# Antibody Fv variants against glycerol-3-phosphate cytidylyltransferase

The starting design was an antibody Fv modelled against bacterial glycerol-3-phosphate cytidylyltransferase, which it met with all three heavy CDRs, CDR-L1 and CDR-L3. All structures and binding effects here came from computation, not measurement.

Target: MKKVITYGTFDLLHWGHIRLLERAKQLGSHLTVAISTDEFNCLKNKKSYHSYENRKYILEALKYVDEVIPENNWEQKIKDIKAKNIDIFVMGDDWKGKFDFLSNECQVIYLDRTEGISTSKIKEDLMS

Starting design: VH: EVQLVQSGAEVKKPGSSVKVSCKASGGTFSGSFISWVRQAPGQGLEWMGVIEVFEDDPNYAQKFQGRVTITADESTSTAYMELSSLRSEDTAVYYCARLGDSGAPDSRDYWGQGTLVTVSS VL: NFMLTQPHSVSESPGKTVTISCTRSSGSIGDASVQWYQQRPGSAPTTVIYENNKRPSGVPDRFSGSIDSSSNSASLTISGLKTEDEADYYCQSLDLDNKAIVFGGGTKLTVL

Structure prediction before any mutation:
């Protein structure tokens, strides 16, 4: 049984996020989702619409997500992979190649986004 | 173990600039945040700004916006803080700190030894 | 933006317990993690509490941290006081709205 991890902000969830998480879960039996904390985002000069606790609460309600953990720095990924005995690291293909340095630790997979949907597009559609 | 070693004490004239260095060792530099904090004689700690090293992305306290520049050089594992247009009230000990990772076990900040900057005519 | 207010000084006898308060002026103390630093004369600060109530390795378990939502404050408690605990103590939190690190004014602990 394979353990899968993916990273992101997962703010303002939409069906594209849900599709990604579904496909990530299908690669194994256990999906961990790491999301940036509000404090980490603050230090990065970034702000999400929902708080860390609300984003965690929403993700934990999804049937594809088995565990949610905080993300607090760029080098955490190696530590998480080891601590959680991760077999597969998954990101959207917008990140293709950027995490290949993790291939010494686990399998790295980039899932293609064939749909033309995003949080930015949903916001744009709602505003028009 | 993480260690931060800062450059030596400086005496500066009003209107000049100072650049303090902070060399990190004994840990990862690229994944860290380096914060700068000063302490005037007999006073408390005052935050000046922070840099996310990997992104080379600083964030400054409003009080120092426009006078402070925080940078990092990954090749030397060294962060820098430059304060311009110095005044006598800028006399202080300047500290760098490597911030602990939020959510990690044994998450503590590591502080440099401090750099005394004296601004006098 | 908010302030973190600490008593200017506290004192207590060896073997006793002291509590240092850290009150947030606006917004909720629970909005962000609270850290506590010890600073001995002539030295840089060191962490004694992170994430409200956790101790770094090497910090004795007689140091503890807590949050009280009803008084909108954090507290550092040091039991079994020792003379080496004599230092300045600072609380620290994040102002998420203004993207700023905020320190309390500091408390001088005297052990008599």
């Amino acid at each position: 049984m394979k353990k899968v991890i993916t990273y992101g902000t997962f703010d303002l969830l939409h069906w594209g996020h849900i599709r990604l998480l579904e496909r990530a879960k299908q690669l194994g039996s256990h999906l961990t989702v790491a999301i940036s904390t509000d404090e980490f985002n603050c230090l990065k000069n970034k702000k999400s619409y929902h708080s860390y606790e609300n984003r965690k609460y929403i993700l934990e309600a999804l049937k594809y997500v088995d565990e949610v953990i905080p993300e607090n720095n760029w080098e955490q990924k190696i530590k998480d992979i080891k601590a959680k005995n991760i077999d597969i690291f998954v990101m959207g293909d917008d990140w293709k190649g950027k995490f290949d340095f993790l291939s010494n630790e686990c399998q790295v997979i980039y899932l293609d986004r064939t749909e033309g949907i995003s949080t930015s597009k949903i916001k744009e559609d709602l505003m028009s | 173990e993480v260690q931060l070693v800062q450059s030596g004490a400086e005496v500066k004239k009003p209107g000049s600039s100072v650049k303090v260095s902070c060399k990190a060792s004994g840990g990862t530099f690229s994944g860290s945040f380096i914060s700068w904090v000063r302490q005037a004689p007999g006073q408390g700690l005052e935050w000046m700004g922070v840099i996310e090293v990997f992104e080379d992305d600083p964030n400054y306290a409003q009080k120092f916006q426009g006078r402070v520049t925080i940078t990092a050089d990954e090749s030397t594992s060294t962060a820098y803080m430059e304060l311009s247009s110095l005044r006598s009230e800028d006399t202080a000990v300047y500290y760098c700190a490597r911030l602990g990772d939020s959510g990690a076990p044994d998450s503590r900040d590591y502080w440099g030894q401090g750099t005394l900057v004296t601004v006098s005519s | 933006n908010f302030m973190l207010t600490q008593p200017h000084s506290v004192s207590e006898s060896p073997g006793k317990t002291v509590t240092i308060s850290c009150t947030r002026s606006s917004g909720s103390i629970g909005d962000a993690s609270v850290q506590w630093y010890q600073q001995r004369p002539g030295s840089a600060p060191t962490t004694v509490i992170y994430e409200n109530n956790k101790r770094p390795s090497g910090v004795p378990d007689r140091f503890s941290g807590s949050i009280d939502s009803s008084s909108n404050s954090a507290s550092l408690t040091i039991s079994g006081l020792k003379t080496e605990d004599e230092a300045d103590y600072y609380c620290q939190s994040l102002d998420l709205d203004n993207k700023a690190i905020v320190f309390g004014g500091g408390t001088k602990l005297t052990v008599l």

Numbering is sequential along each chain. Binder residues are marked heavy or light, and unmarked residues belong to the target.

Heavy F33 lay against target F40, L43 and K44, while CDR-H2 gathered around W74 and CDR-H3 reached N72 and N73. The light chain covered D38, E39, C42, L43 and N45, and light D97 formed a salt bridge with K47.

## 1. Heavy F54N

Heavy F54N put a small amide in place of a CDR-H2 ring that rested on target W74. Compared with the starting design, the variant showed a loss of predicted affinity. It could not be placed reliably, but losing aromatic packing was a plausible cause.

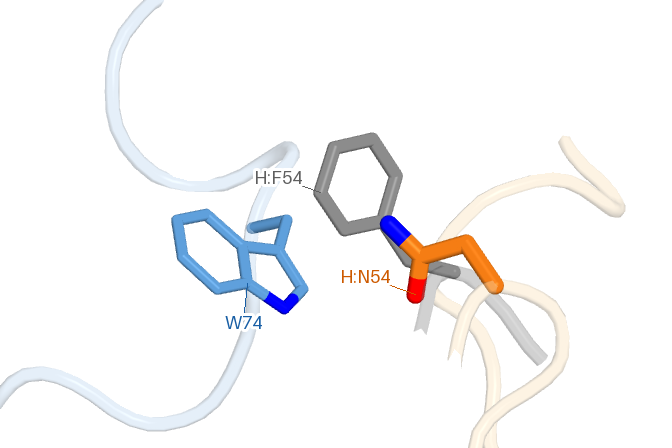
Heavy F54N laid onto the earlier pose beside target W74, with the old side chain gray, the new one orange and the target blue. Throughout, dashed lines are the polar contacts of just the one model drawn; the discussion ignores those that don't recur across predictions.

## 2. Light I101V

Light I101V shortened a CDR-L3 side chain that touched target L43. Predicted affinity declined from that of the starting design. The binding pose was uncertain, so poorer reach toward L43 was only a possible explanation.

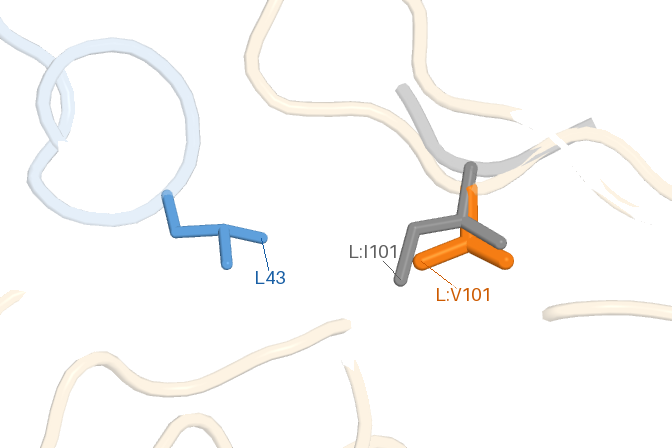
Light I101V laid onto the earlier pose, with target L43.

## 3. Heavy A104G

Heavy A104G removed the methyl group from a CDR-H3 residue with no lasting target contact. The variant was predicted to bind worse than the starting design. No dependable pose emerged, and contacts did not explain the loss, although glycine may have loosened the loop.

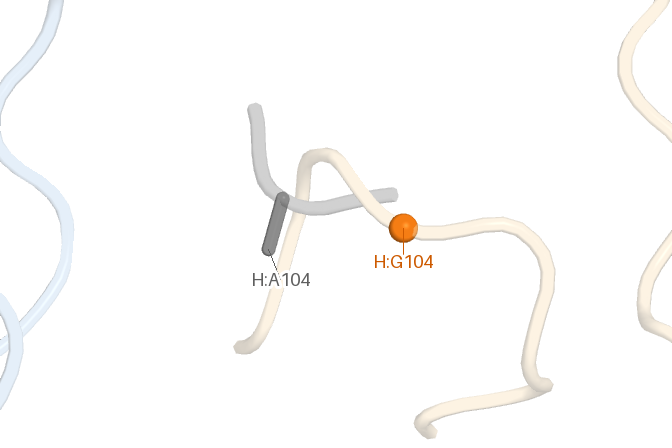
Heavy A104G laid onto the earlier pose, with no target residue near enough to draw.

## 4. Light K99E

Light K99E reversed the charge of a CDR-L3 residue lying against target N45. Modelled binding weakened relative to the starting design, which remained the best so far. Without a trustworthy pose, the effects of charge and side-chain shape could not be separated.

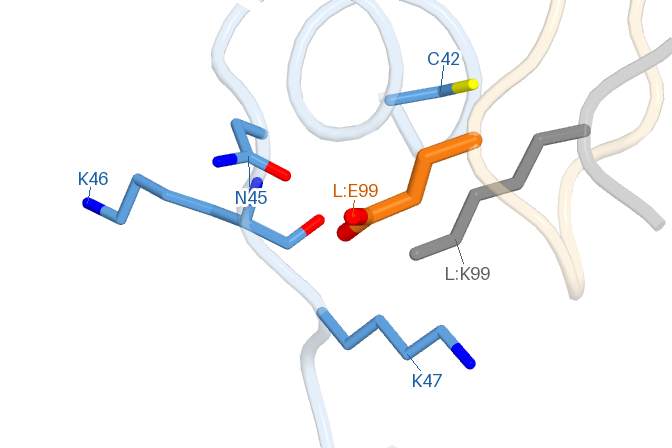
Light K99E with target C42, N45, K46 and K47.

## 5. Heavy G31L

Heavy G31L added a side chain in CDR-H1, where glycine only grazed target N73, W74 and E75. The substitution seemed to help predicted binding greatly and was carried forward.

The leucine packed against W74 and E75. Heavy F33 also gained contact with W74, while heavy S102 lost its packing on N72. The gain probably came from enclosing the tryptophan more fully in nonpolar side chains.

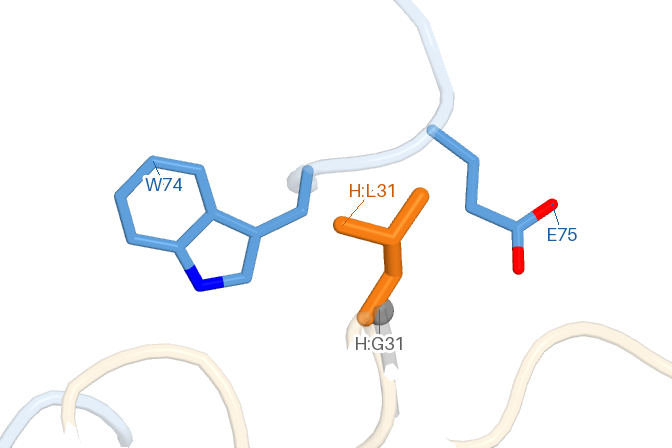
Heavy G31L with target W74 and E75, the old binder laid onto the new pose.

## 6. Heavy S102T

Heavy S102T added a methyl group to a CDR-H3 serine that now made a backbone hydrogen bond to target N73. Engagement was predicted to be enhanced over the best design so far, and the substitution was kept.

Threonine retained that bond and packed on N72, although heavy L99 lost its packing on L43 and heavy D101 on E75. A branched side chain may have filled the space beside N72 better.

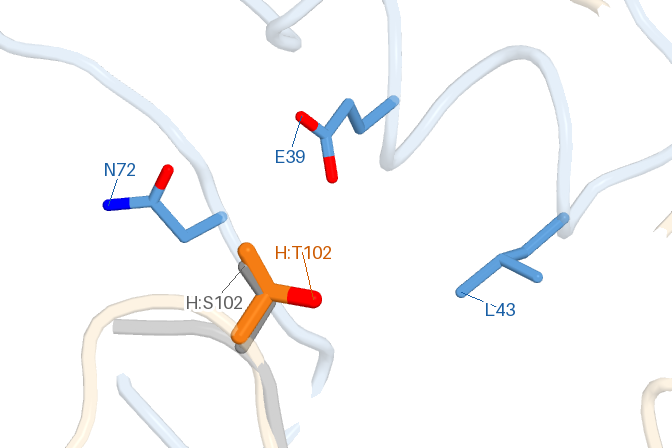
Heavy S102T with target E39, L43 and N72.

## 7. Heavy D101P

Heavy D101P replaced a CDR-H3 aspartate that touched target N73 and sat near the like charge of E75. Compared with the best design so far, the variant gained predicted affinity and took its place.

Proline packed on both N73 and E75, and heavy T102 gained a hydrogen bond to the N72 backbone. The ring likely supplied packing and stiffened the loop while also relieving charge repulsion.

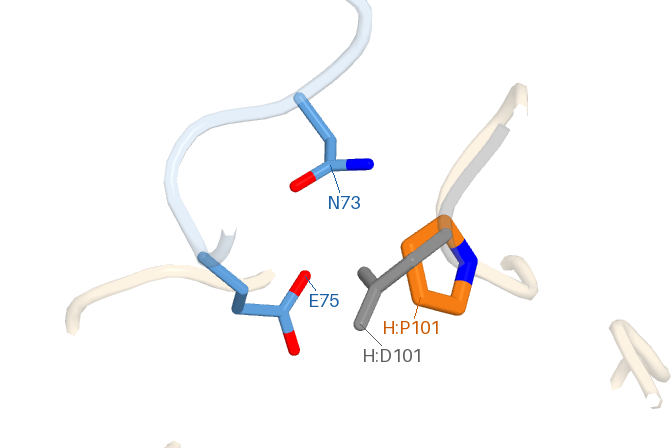
Heavy D101P with target N73 and E75.

## 8. Heavy T102I

Heavy T102I replaced the threonine that hydrogen-bonded to target N72 and N73. Computed affinity showed no real departure from the best design so far, so threonine stayed.

Isoleucine lost the N72 bond, kept the backbone bond to N73 and packed on E39, L43 and N72. Heavy L99 and light I101 also gained contact with L43. The extra packing may have offset the missing bond.

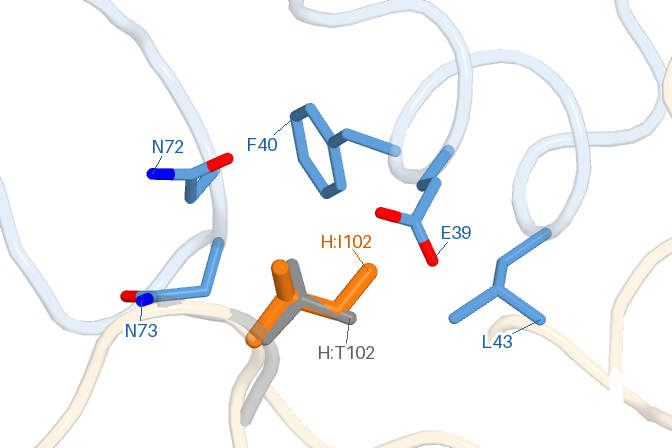
Heavy T102I with target E39, F40, L43, N72 and N73.

## 9. Light A100W

Light A100W put a bulky ring in CDR-L3, where alanine just brushed target C42. The variant was predicted to bind far worse than the best design so far.

Tryptophan found no stable contact, though light K99 gained one with C42. The contacts did not explain so large a loss, but accommodating the ring may have distorted the loop.

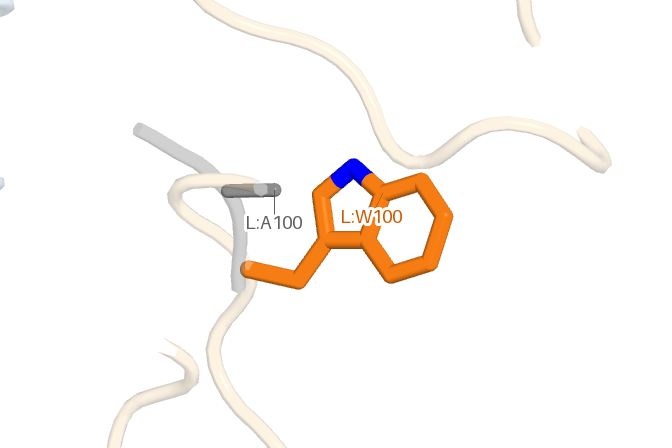
Light A100W, with no target residue near enough to draw.

## 10. Heavy F54E

Heavy F54E replaced a ring that by now lay among target W74, W95, K98 and F99, with a backbone hydrogen bond to K98. Modelled binding weakened sharply relative to the best design so far.

Glutamate made no lasting contact, and heavy E55 lost its packing on W95. Together with heavy F54N, this suggested that the aromatic patch needed a large nonpolar partner.

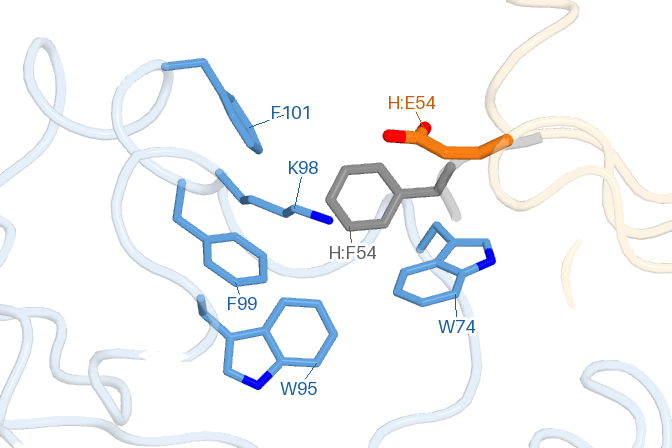
Heavy F54E with target W74, W95, K98, F99 and F101.

## 11. Light K99Y

Light K99Y exchanged a lysine, now lying along target N45 and K46, for an aromatic residue. The substitution seemed to hurt predicted binding severely and was dropped.

Tyrosine touched C42 and K47 instead. Heavy L31 gained contact with target F101, and light L94 and light I101 with L43. However, heavy F33 lost W74, heavy E52 lost K44 and heavy P101 lost E75, suggesting that the whole interface had shifted. Since glutamate also fared worse, this site may have suited lysine's long, flexible, positively charged side chain.

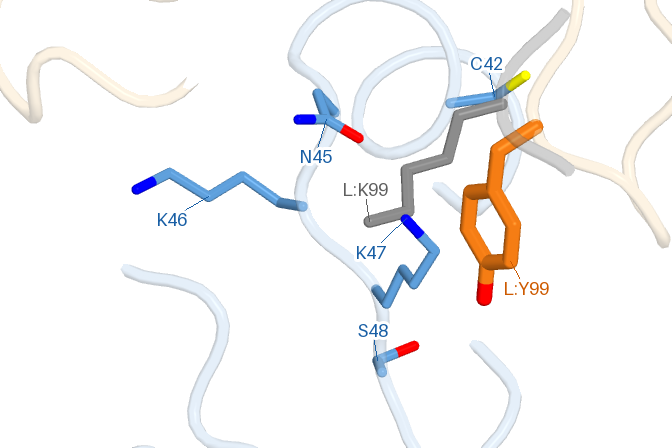
Light K99Y with target C42, N45, K46, K47 and S48.

## 12. Light L96I

Light L96I moved the branch point of a CDR-L3 side chain resting on target D38, E39 and C42. Engagement was predicted to be roughly preserved, and the best design so far kept its leucine.

Isoleucine touched the same residues, and light L94 gained contact with L43. This surface apparently accepted either aliphatic shape.

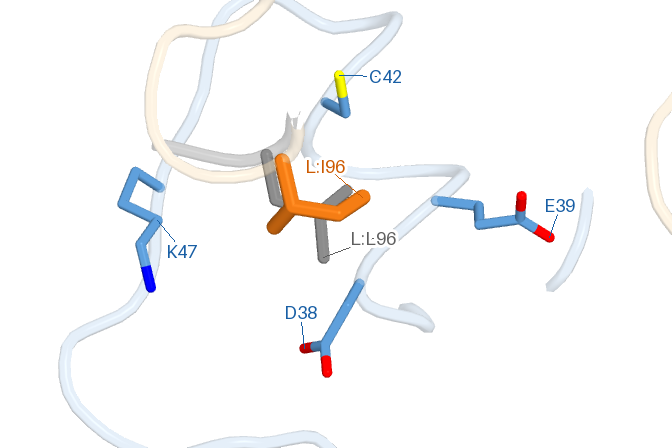
Light L96I with target D38, E39, C42 and K47.

## 13. Heavy P101G

Heavy P101G removed the ring that sat against target N73 and E75. Compared with the best design so far, the variant showed a large loss of predicted affinity.

Glycine held no steady contact, and heavy T102 lost its bond to the N72 backbone. Because glycine is also uncharged, proline's value probably included packing and rigidity beyond the absence of an acid.

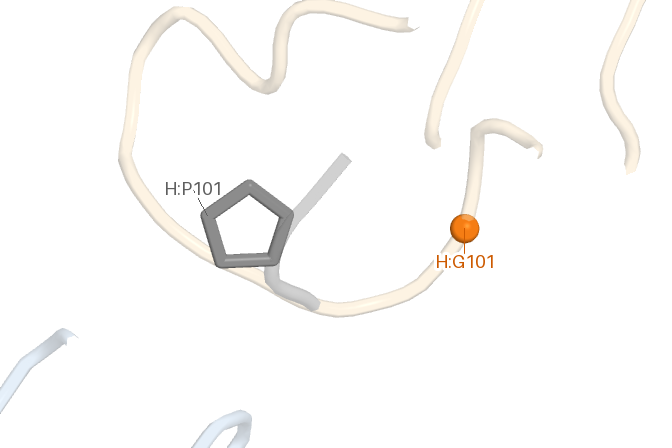
Heavy P101G, the old binder laid onto the new pose, with no target residue near enough to draw.

## 14. Heavy E52D

Heavy E52D shortened a CDR-H2 acid that touched target K44 and W74 and hydrogen-bonded to the latter. Predicted affinity improved over the best design so far, and the substitution was carried forward.

Aspartate kept both interactions with W74 but gave up K44, while heavy E55 gained packing on W74. The shorter side chain may have let the loop settle closer around the tryptophan.

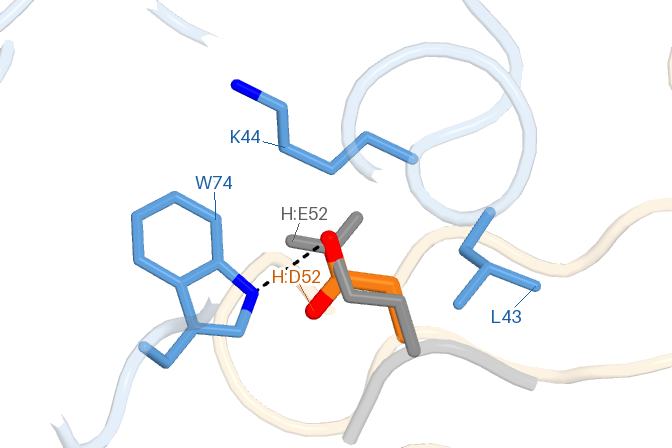
Heavy E52D with target L43, K44 and W74.

## 15. Light S33R

Light S33R introduced a positive charge in CDR-L1, where serine made side-chain and backbone hydrogen bonds to target E39. The variant was predicted to bind about as well as the best design so far, so serine stayed.

Arginine kept the backbone bond, packed on E39 and formed a salt bridge with it. That may only have repaid the lost serine bond and the cost of ordering a long side chain.

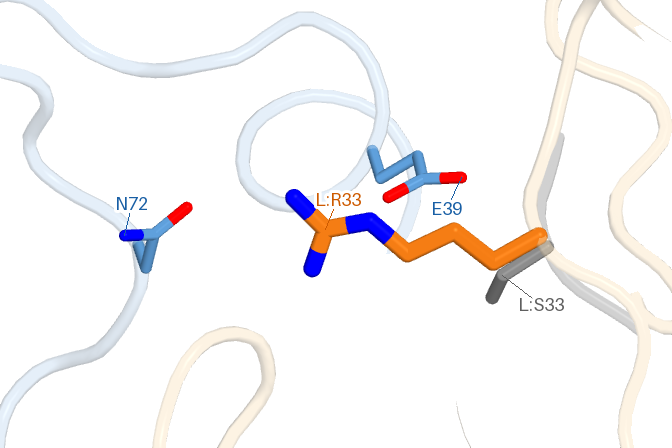
Light S33R with target E39 and N72.

## The final design and what the predictions favored

The best design overall carried heavy G31L/E52D/D101P/S102T with an unchanged light chain. It was predicted to bind far better than the start, and its interface was modelled with confidence.

Final design: VH: EVQLVQSGAEVKKPGSSVKVSCKASGGTFSLSFISWVRQAPGQGLEWMGVIDVFEDDPNYAQKFQGRVTITADESTSTAYMELSSLRSEDTAVYYCARLGPTGAPDSRDYWGQGTLVTVSS VL: NFMLTQPHSVSESPGKTVTISCTRSSGSIGDASVQWYQQRPGSAPTTVIYENNKRPSGVPDRFSGSIDSSSNSASLTISGLKTEDEADYYCQSLDLDNKAIVFGGGTKLTVL

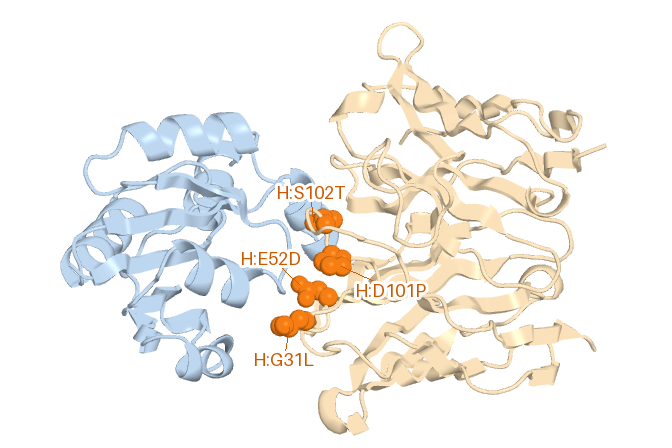
The final complex, with the target pale blue, the binder pale orange and side chains that differ from the start as orange spheres.

The predictions favored enclosing target W74, with leucine at heavy 31, phenylalanine at heavy 54 and a short hydrogen-bonding acid at heavy 52. Heavy F33 linked this patch to the helix carrying F40 and L43, though it was never varied. Along N72 to E75, the preference was for proline at heavy 101 and a beta-branched residue, threonine or isoleucine, at heavy 102.

On the light chain, the models accepted serine or arginine at 33 facing target E39, and leucine or isoleucine at 96. They favored keeping lysine at 99, alanine at 100 and isoleucine at 101. They disfavored polar replacements at heavy 54, glycine at heavy 101 or 104, glutamate or tyrosine at light 99, and a bulky ring at light 100.